# Mutating a minibinder against YceD

The target is the large ribosomal RNA subunit accumulation protein YceD from Thermotogota.

Target sequence: MSEFILAVDVSKIPDGGTLEIEGDPSLSEIETPTATLPLRAPLSYKIRLSRNKEDFFLFGTVSTVLEYPCARCLESVDLAVSGQVEATYKKPPKRVVEEEIELEDLENVIYYEALTLDLSERVIEAILVEIPIKVLCKEECKGLCPYCGVDLNQVAEHHCEIEASVSPGRLFNALKPFATEDRDTNDNKNDR

Starting binder: SIFSALYAEMQEIAQMAYDKTMSEEEILEYLDEIEDFLKKKKQPYYLKLFKKMKAKIEDQLNQ

Co-folded model of the target and the binder:
């Protein structure tokens, strides 16, 4: 069982200083709400944290190879993925929320409370957002027969009579539990 | 986590765009709703990640 953990004590970085962090740990899988994605290569990262007063700037790269299902035939494919790790960590504003919140609504900002920054999610997120919408084992993948599920790439001719055997997965609105918990009561435009 | 939920939602939208089971207009409207949600929750980092995934969906819609 593997979990990726990368926590950094930023109190050790002097003002104006930079800390470089790199690794290539073996991780068995990345879990997501829609799938468990096995890794076929180490999770390789090279990042740095630069400090300016109480602000920390995270920059770097991450790469791995995922075992990912073909969108047509579901066979496992080696998918090489690389992404950019970028974030700016700032202390949350103490007071006045009106325009200061808007002025501090800078792209890429994360507010931190503790001096140990957990970078684990930043690294994983950088991988996940780079996964293509459509991953195919090959450009001409024929997929599965929708009735019996046979792999049409493995047969010369397939004559499926009347069997219907393929049941595609159902997707659910995954943000709905967060909307209920966080509650804005705003279900605009109808989400089911 | 908020990212996990966002990722799952964007994967669902991407699948509907790929399968053409939802119109382009409906998809763009849904993407706007997610964007407004992230802005209202003051999540600029996740808004950046959302925009990356949105761009891929928009590219799919142009096919």
């Amino acid at each position: 069982m593997s979990e990726f953990i990368l926590a950094v004590d930023v109190s050790k970085i002097p003002d104006g200083g930079t800390l470089e962090i790199e690794g290539d740990p073996s991780l068995s899988e990345i879990e997501t709400p829609t799938a468990t994605l096995p890794l076929r290569a180490p999770l390789s990262y090279k990042i740095r944290l630069s400090r300016n007063k109480e602000d920390f700037f995270l920059f770097g790269t991450v790469s791995t190879v995922l075992e990912y299902p073909c969108a047509r035939c579901l066979e496992s494919v080696d998918l090489a993925v690389s992404g950019q790790v970028e974030a700016t960590y700032k202390k949350p504003p103490k007071r006045v929320v009106e325009e200061e919140i808007e002025l501090e609504d800078l792209e890429n900002v994360i507010y931190y409370e503790a001096l140990t920054l957990d970078l684990s999610e930043r690294v994983i997120e950088a991988i996940l957002v780079e996964i293509p919408i459509k991953v195919l084992c090959k450009e001409e993948c024929k997929g599965l027969c929708p009735y019996c599920g046979v792999d049409l790439n493995q047969v010369a001719e397939h004559h499926c009579e009347i069997e219907a055997s393929v049941s595609p997965g159902r997707l659910f609105n995954a943000l709905k539990p967060f909307a209920t918990e966080d509650r804005d009561t705003n279900d605009n435009k109808n989400d089911r | 986590s908020i990212f996990s939920a966002l990722y799952a939602e964007m994967q669902e939208i991407a699948q509907m765009a790929y399968d053409k089971t939802m119109s382009e207009e409906e998809i763009l409207e849904y993407l706007d709703e997610i964007e407004d949600f992230l802005k209202k929750k003051k999540q600029p980092y996740y808004l950046k990640l959302f925009k990356k995934m949105k761009a891929k969906i928009e590219d799919q819609l142009n096919q």

All structures here are computed, so read every effect on binding as a prediction rather than a measurement.

## The binder's first helix

The first mutant is S1G, at the binder's N-terminus, where Ser1 has no lasting contact with the target. It is predicted to be neutral, so the starting design remains the baseline. Gly1 makes no lasting contact either, and although the modeled pose shifts, the serine hydroxyl seems dispensable.

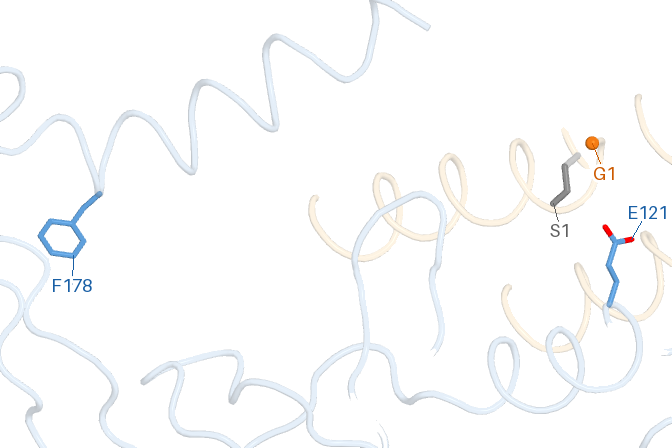
S1G near target Glu121 and Phe178, with the old side chain in gray, the new one in orange and target residues in blue. Dashes in these pictures mark polar contacts in a single prediction; the discussion ignores those that don't recur across predictions.

Y7H replaces a helix 1 tyrosine that rests against target Thr32 and Leu128. The mutant is predicted to bind much more weakly and is dropped. The model gives no reliable placement for the binder, so there are no new contacts to inspect. Histidine is smaller and more polar than tyrosine, and probably covers the leucine's hydrophobic surface poorly.

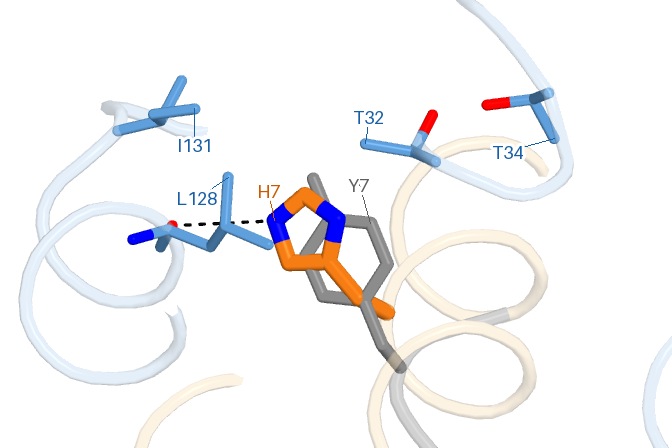
Y7H with target Thr32, Thr34, Leu128 and Ile131.

Further along the helix, E9L changes a glutamate with no persistent target contact. Predicted binding is about the same, and Glu9 stays. The pose moves, but Leu9 finds no steady partner, which likely explains why the added hydrophobic surface buys nothing.

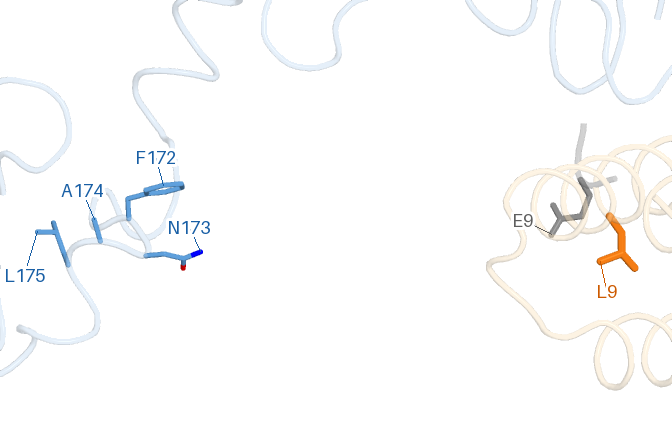
E9L near target Phe172, Asn173, Ala174 and Leu175.

## The aromatic contacts on helices 3 and 1

Y45F removes the hydroxyl from Tyr45, near the start of binder helix 3. This tyrosine sits against target Ala87, Asn108, Ile110 and Arg122 and hydrogen-bonds to target Glu125. The result is a large predicted loss, and the tyrosine is kept. The mutant cannot be placed on the target with confidence. Since the two side chains differ only by the hydroxyl, the bond to Glu125 probably matters a great deal, perhaps by holding the ring in position among its neighbors.

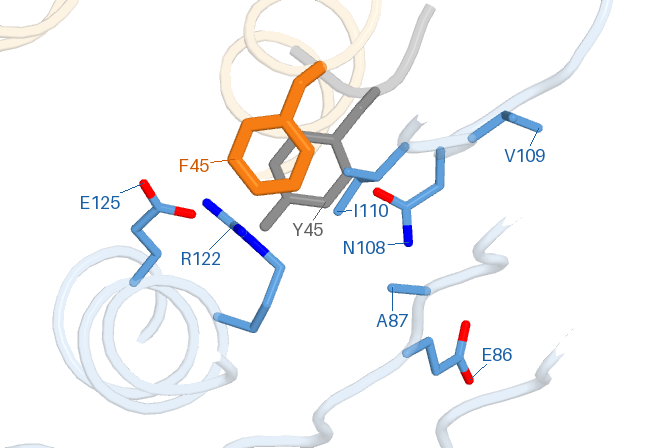
Y45F with target Glu86, Ala87, Asn108, Val109, Ile110, Arg122 and Glu125.

Y7W puts a larger ring where binder Tyr7 meets target Thr32 and Leu128. It underperforms badly in silico and is set aside. Trp7 keeps both contacts, adds target Leu37, Tyr68 and Ile131, and hydrogen-bonds to the Leu128 backbone. Elsewhere, binder Tyr18 and Lys52 gain contacts, but binder Phe3 leaves target Val129, Pro44 leaves target Val109, and Lys56 stops leaning on target Glu130. The bulky indole may fit only by nudging the rest of the binder out of place. Together with the histidine result, this suggests a site that suits tyrosine's particular size and shape.

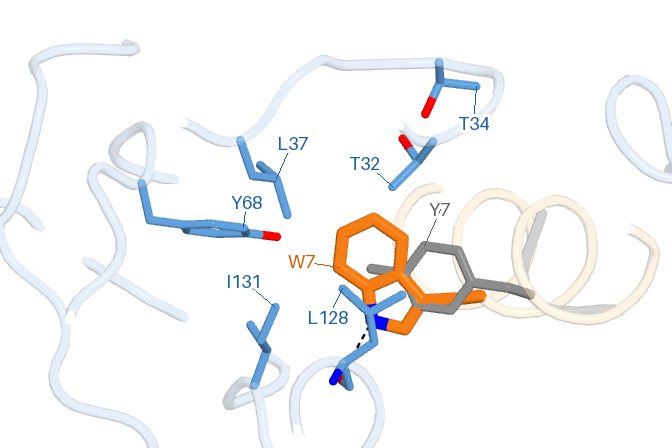
Y7W with target Thr32, Thr34, Leu37, Tyr68, Leu128 and Ile131.

## The turn between helices 2 and 3

K41F changes a lysine at the end of binder helix 2 that has no regular contact with the target. The mutation is predicted to be neutral and is not carried forward. Phe41 does not engage the target either, and a distant new contact between binder Tyr18 and target Ala71 makes no evident difference.

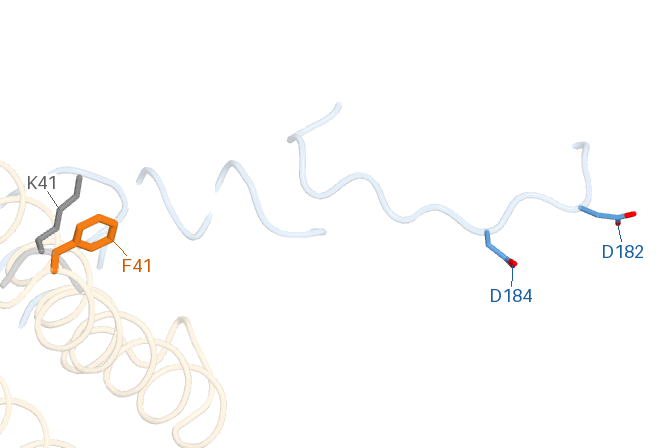
K41F near target Asp182 and Asp184.

P44G acts on the first turn of binder helix 3, where the proline ring lies against target Val109. This mutant is predicted to bind more tightly and becomes the baseline. Gly44 only grazes target Leu106 and Asn108, while nearby binder Lys42 now settles against Leu106. The likely benefit lies in the backbone. Glycine is compact, flexible and has the amide hydrogen that proline lacks, so the turn may fit more closely against the target's loop.

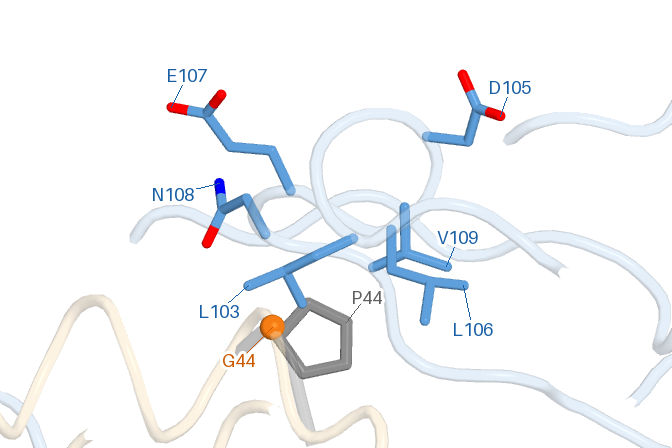
P44G with target Leu103, Asp105, Leu106, Glu107, Asn108 and Val109.

## The middle of helix 3 and the loop before it

On the Gly44 baseline, L49V shortens a helix 3 leucine that contacts target Glu125 and Val129. It is predicted to be strongly deleterious, so leucine stays. Val49 reaches only Val129. Binder Tyr45 also loses target Ala87 and Ile110, and binder Tyr46 loses its hydrogen bond to target Arg122, although binder Tyr18 picks up target Arg72. Valine is shorter, β-branched and less at home in a helix, so it plausibly leaves a gap and unsettles the tyrosines one turn away.

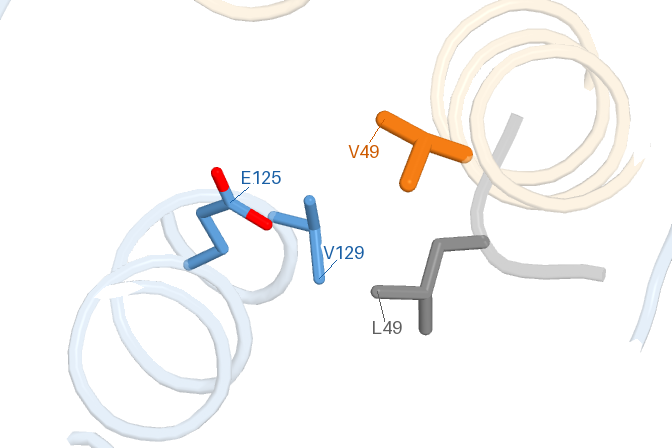
L49V with target Glu125 and Val129.

K42R is in the binder loop before helix 3, where Lys42 hydrogen-bonds to the backbone of target Ile101 and touches target Leu106. It gives a predicted gain, and the baseline now carries P44G and K42R. Arg42 keeps both interactions, and also lies against target Glu98 and hydrogen-bonds to its backbone. Arginine's guanidinium group can donate to several carbonyls at once, which may help in this pose of the loop.

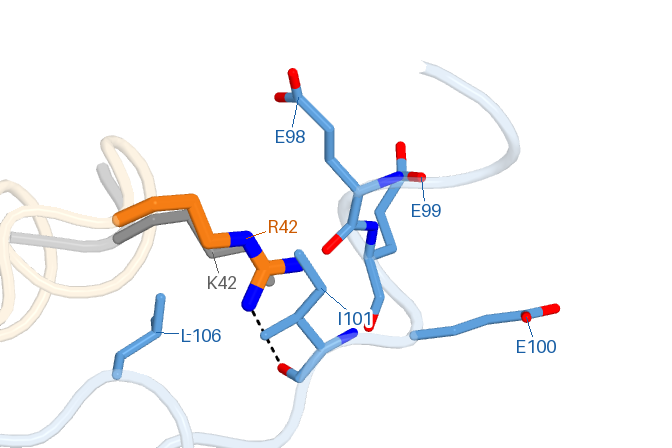
K42R with target Glu98, Glu99, Glu100, Ile101 and Leu106.

## Packing along helices 1 and 3

S4A changes a helix 1 serine that just brushes target Pro33. Binding is predicted to be essentially unchanged, and Ser4 is retained. Ala4 makes fuller contact with the proline, as suits a methyl group, but the patch is probably too small to matter.

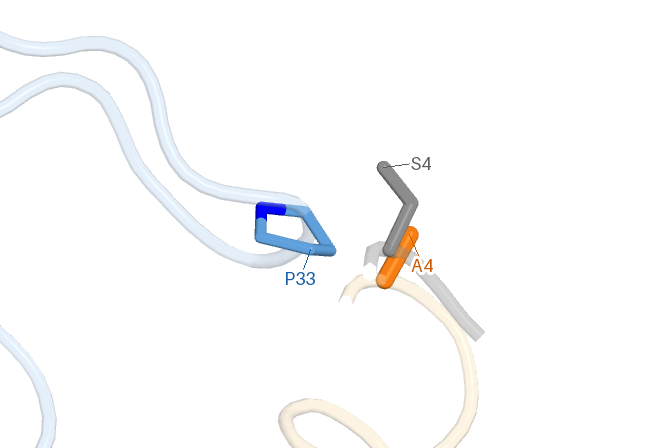
S4A with target Pro33.

L49V comes up again, now with Arg42 in the baseline, and again replaces the leucine that spans target Glu125 and Val129. Once more the mutant is predicted to bind far worse and is discarded. Valine keeps only Val129, but the other losses differ: binder Lys39 leaves target Leu103, and binder Arg42 loses its bonds to the backbone of target Glu98 and Ile101. The missing Glu125 contact is common to both backgrounds, which points to side-chain reach as the likelier cause.

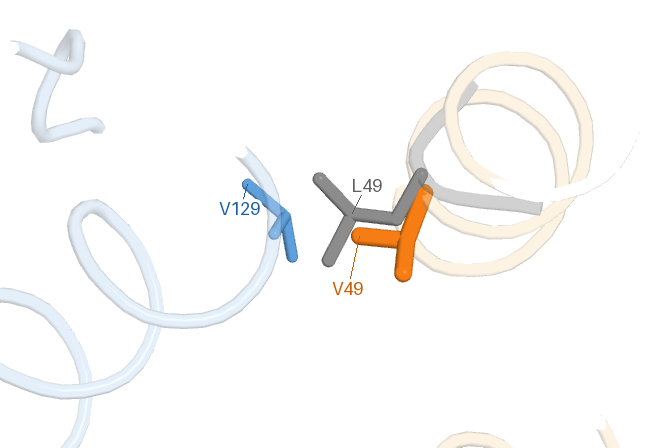
L49V with target Val129, showing the old binder laid onto the new pose.

L49T swaps that leucine, with its contacts to target Glu125 and Val129, for a short polar residue. The mutant underperforms the baseline in silico and is not kept. Thr49 scarcely reaches Val129, and binder Tyr45 no longer rests on Glu125, though binder Arg42 gains target Leu103. Threonine has roughly valine's shape and probably shares its lack of reach. The contacts do not explain why its predicted loss is milder.

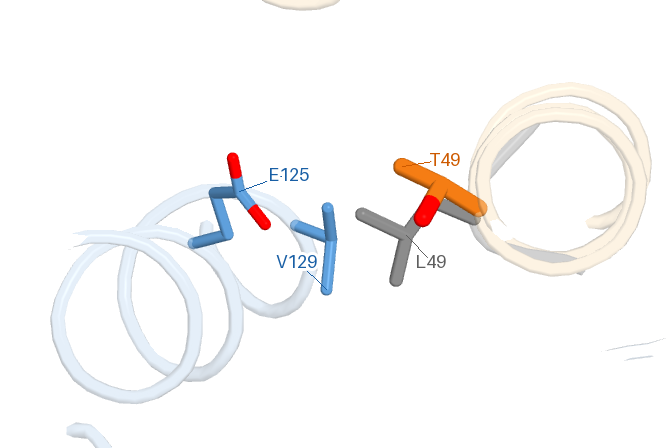
L49T with target Glu125 and Val129.

A14G removes the methyl group with which binder Ala14, in helix 1, touches target Ile133. It is predicted to bind better and joins P44G and K42R in the baseline. Gly14 makes only glancing contact with Ile133, while distant binder Arg42 gains target Leu103. Glycine usually costs helix stability, and these contacts offer no clear explanation. One possibility is that space beside Ile133 is tight and the binder seats more easily without the methyl.

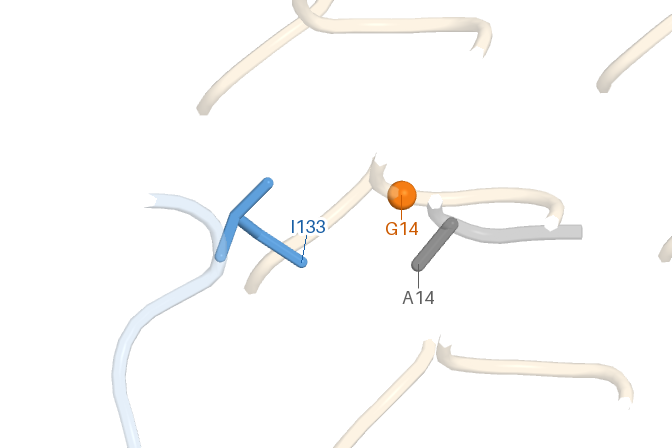
A14G with target Ile133.

## The loop at position 42 and the face of helix 1

R42K restores lysine on this new baseline, where binder Arg42 bonds to the backbone of target Glu98 and Ile101 and lies against target Glu98, Leu103 and Leu106. The change is predicted to be neutral, so arginine stays. Lys42 keeps only Leu106, while binder Lys56 gains packing and a backbone hydrogen bond with target Glu130. Those gains may offset the losses. Either way, arginine's earlier predicted advantage seems to depend on the background, and its extra hydrogen bonds do not look essential.

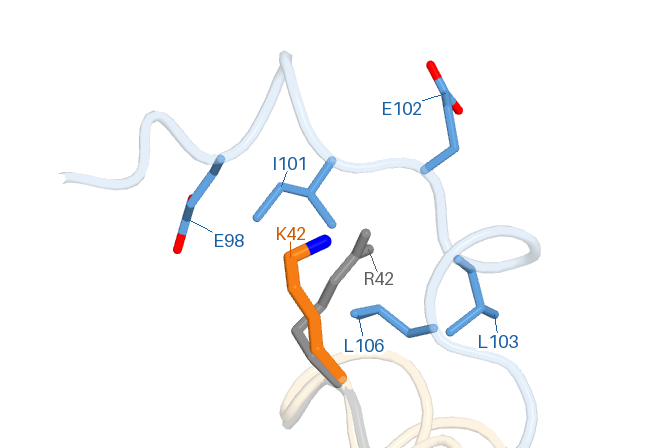
R42K with target Glu98, Ile101, Glu102, Leu103 and Leu106.

F3Y adds a hydroxyl to binder Phe3, whose ring sits on target Glu125, Leu128 and Val129. A large predicted loss follows, and phenylalanine is retained. Tyr3 touches the same residues but forms no hydrogen bond to the target. Binder Arg42 loses target Leu103 and its bond to the Ile101 backbone, and binder Tyr45 loses its bond to target Arg122, while binder Lys56 again picks up target Glu130. The hydroxyl may be crowded into a largely nonpolar spot without a partner. Compare binder position 45, where the hydroxyl has a partner and removing it is predicted to be costly.

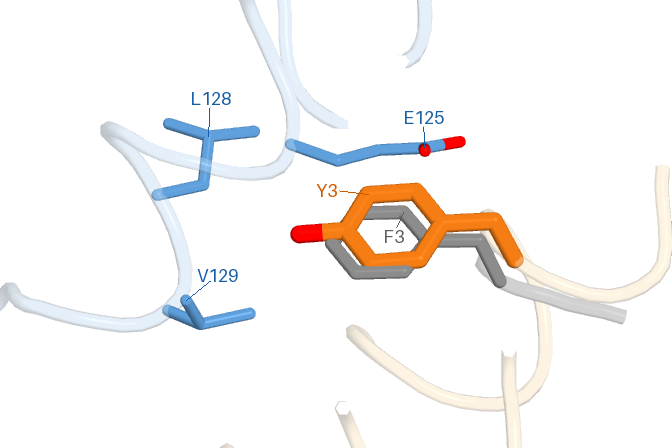
F3Y with target Glu125, Leu128 and Val129.

G14E puts a long, charged side chain where binder Gly14 only skims target Ile133. The mutant is predicted to bind more weakly, leaving the baseline as it is. Glu14 does press against Ile133, but binder Arg42 loses target Leu103. Both alanine and glutamate make more contact here than glycine and fare worse in silico, which fits the idea of limited room. A carboxylate is also a poor match for isoleucine.

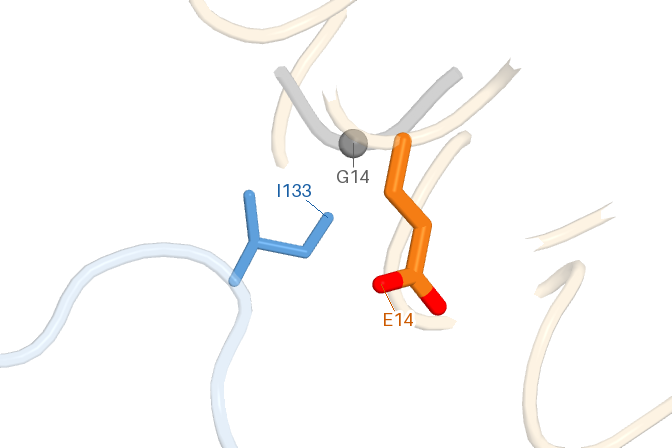
G14E with target Ile133.

## What YceD wants from a binder

The best design carries A14G, K42R and P44G, and is predicted to bind far better than the starting design, with a confidently modeled interface.

Final binder: SIFSALYAEMQEIGQMAYDKTMSEEEILEYLDEIEDFLKKKRQGYYLKLFKKMKAKIEDQLNQ

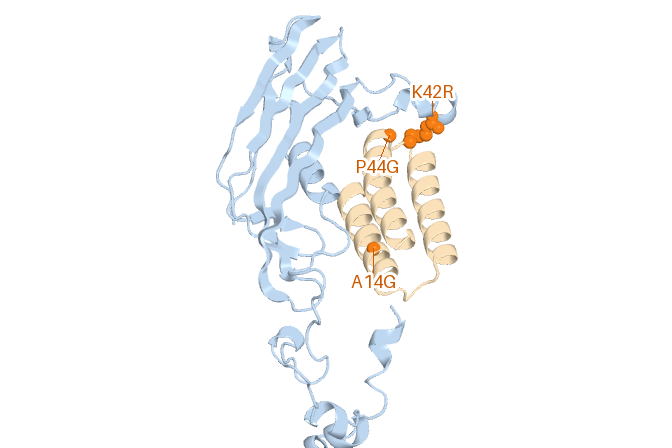
The final complex, with the target in pale blue, the binder in pale orange and the side chains that differ from the start as orange spheres.

The predictions favor a close fit to the target helix bearing Arg122, Glu125, Leu128 and Val129. On the binder, that means a plain phenyl ring at position 3, tyrosine at 7, leucine's reach at 49, and a tyrosine at 45 whose hydroxyl can bond to target Glu125.

Around this core, the models favor glycine at binder position 14, beside target Ile133, and at 44, which makes a backbone-to-backbone hydrogen bond with target Asn108 in the final complex. Position 42 takes a long basic residue, with arginine predicted to match or beat lysine.

Other binder contacts are present but untested by mutation. Tyr46 bonds to target Arg122, Lys48 forms a salt bridge with target Glu86, and Met53 and Ile57 cover target Val129 and Ile133. Lys56 bonds to the backbone of target Val129 and Ile131, while Gln15 and Tyr18 meet target Lys134.

The predictions argue against adding a hydroxyl at binder position 3 or removing one at 45, against histidine or tryptophan at 7, against short β-branched residues at 49, and against glutamate at 14. The mutations tried at 1, 4, 9 and 41 bring no predicted benefit. Throughout, a residue that touches more of the target is not necessarily favored, so check what each mutation does to the rest of the interface.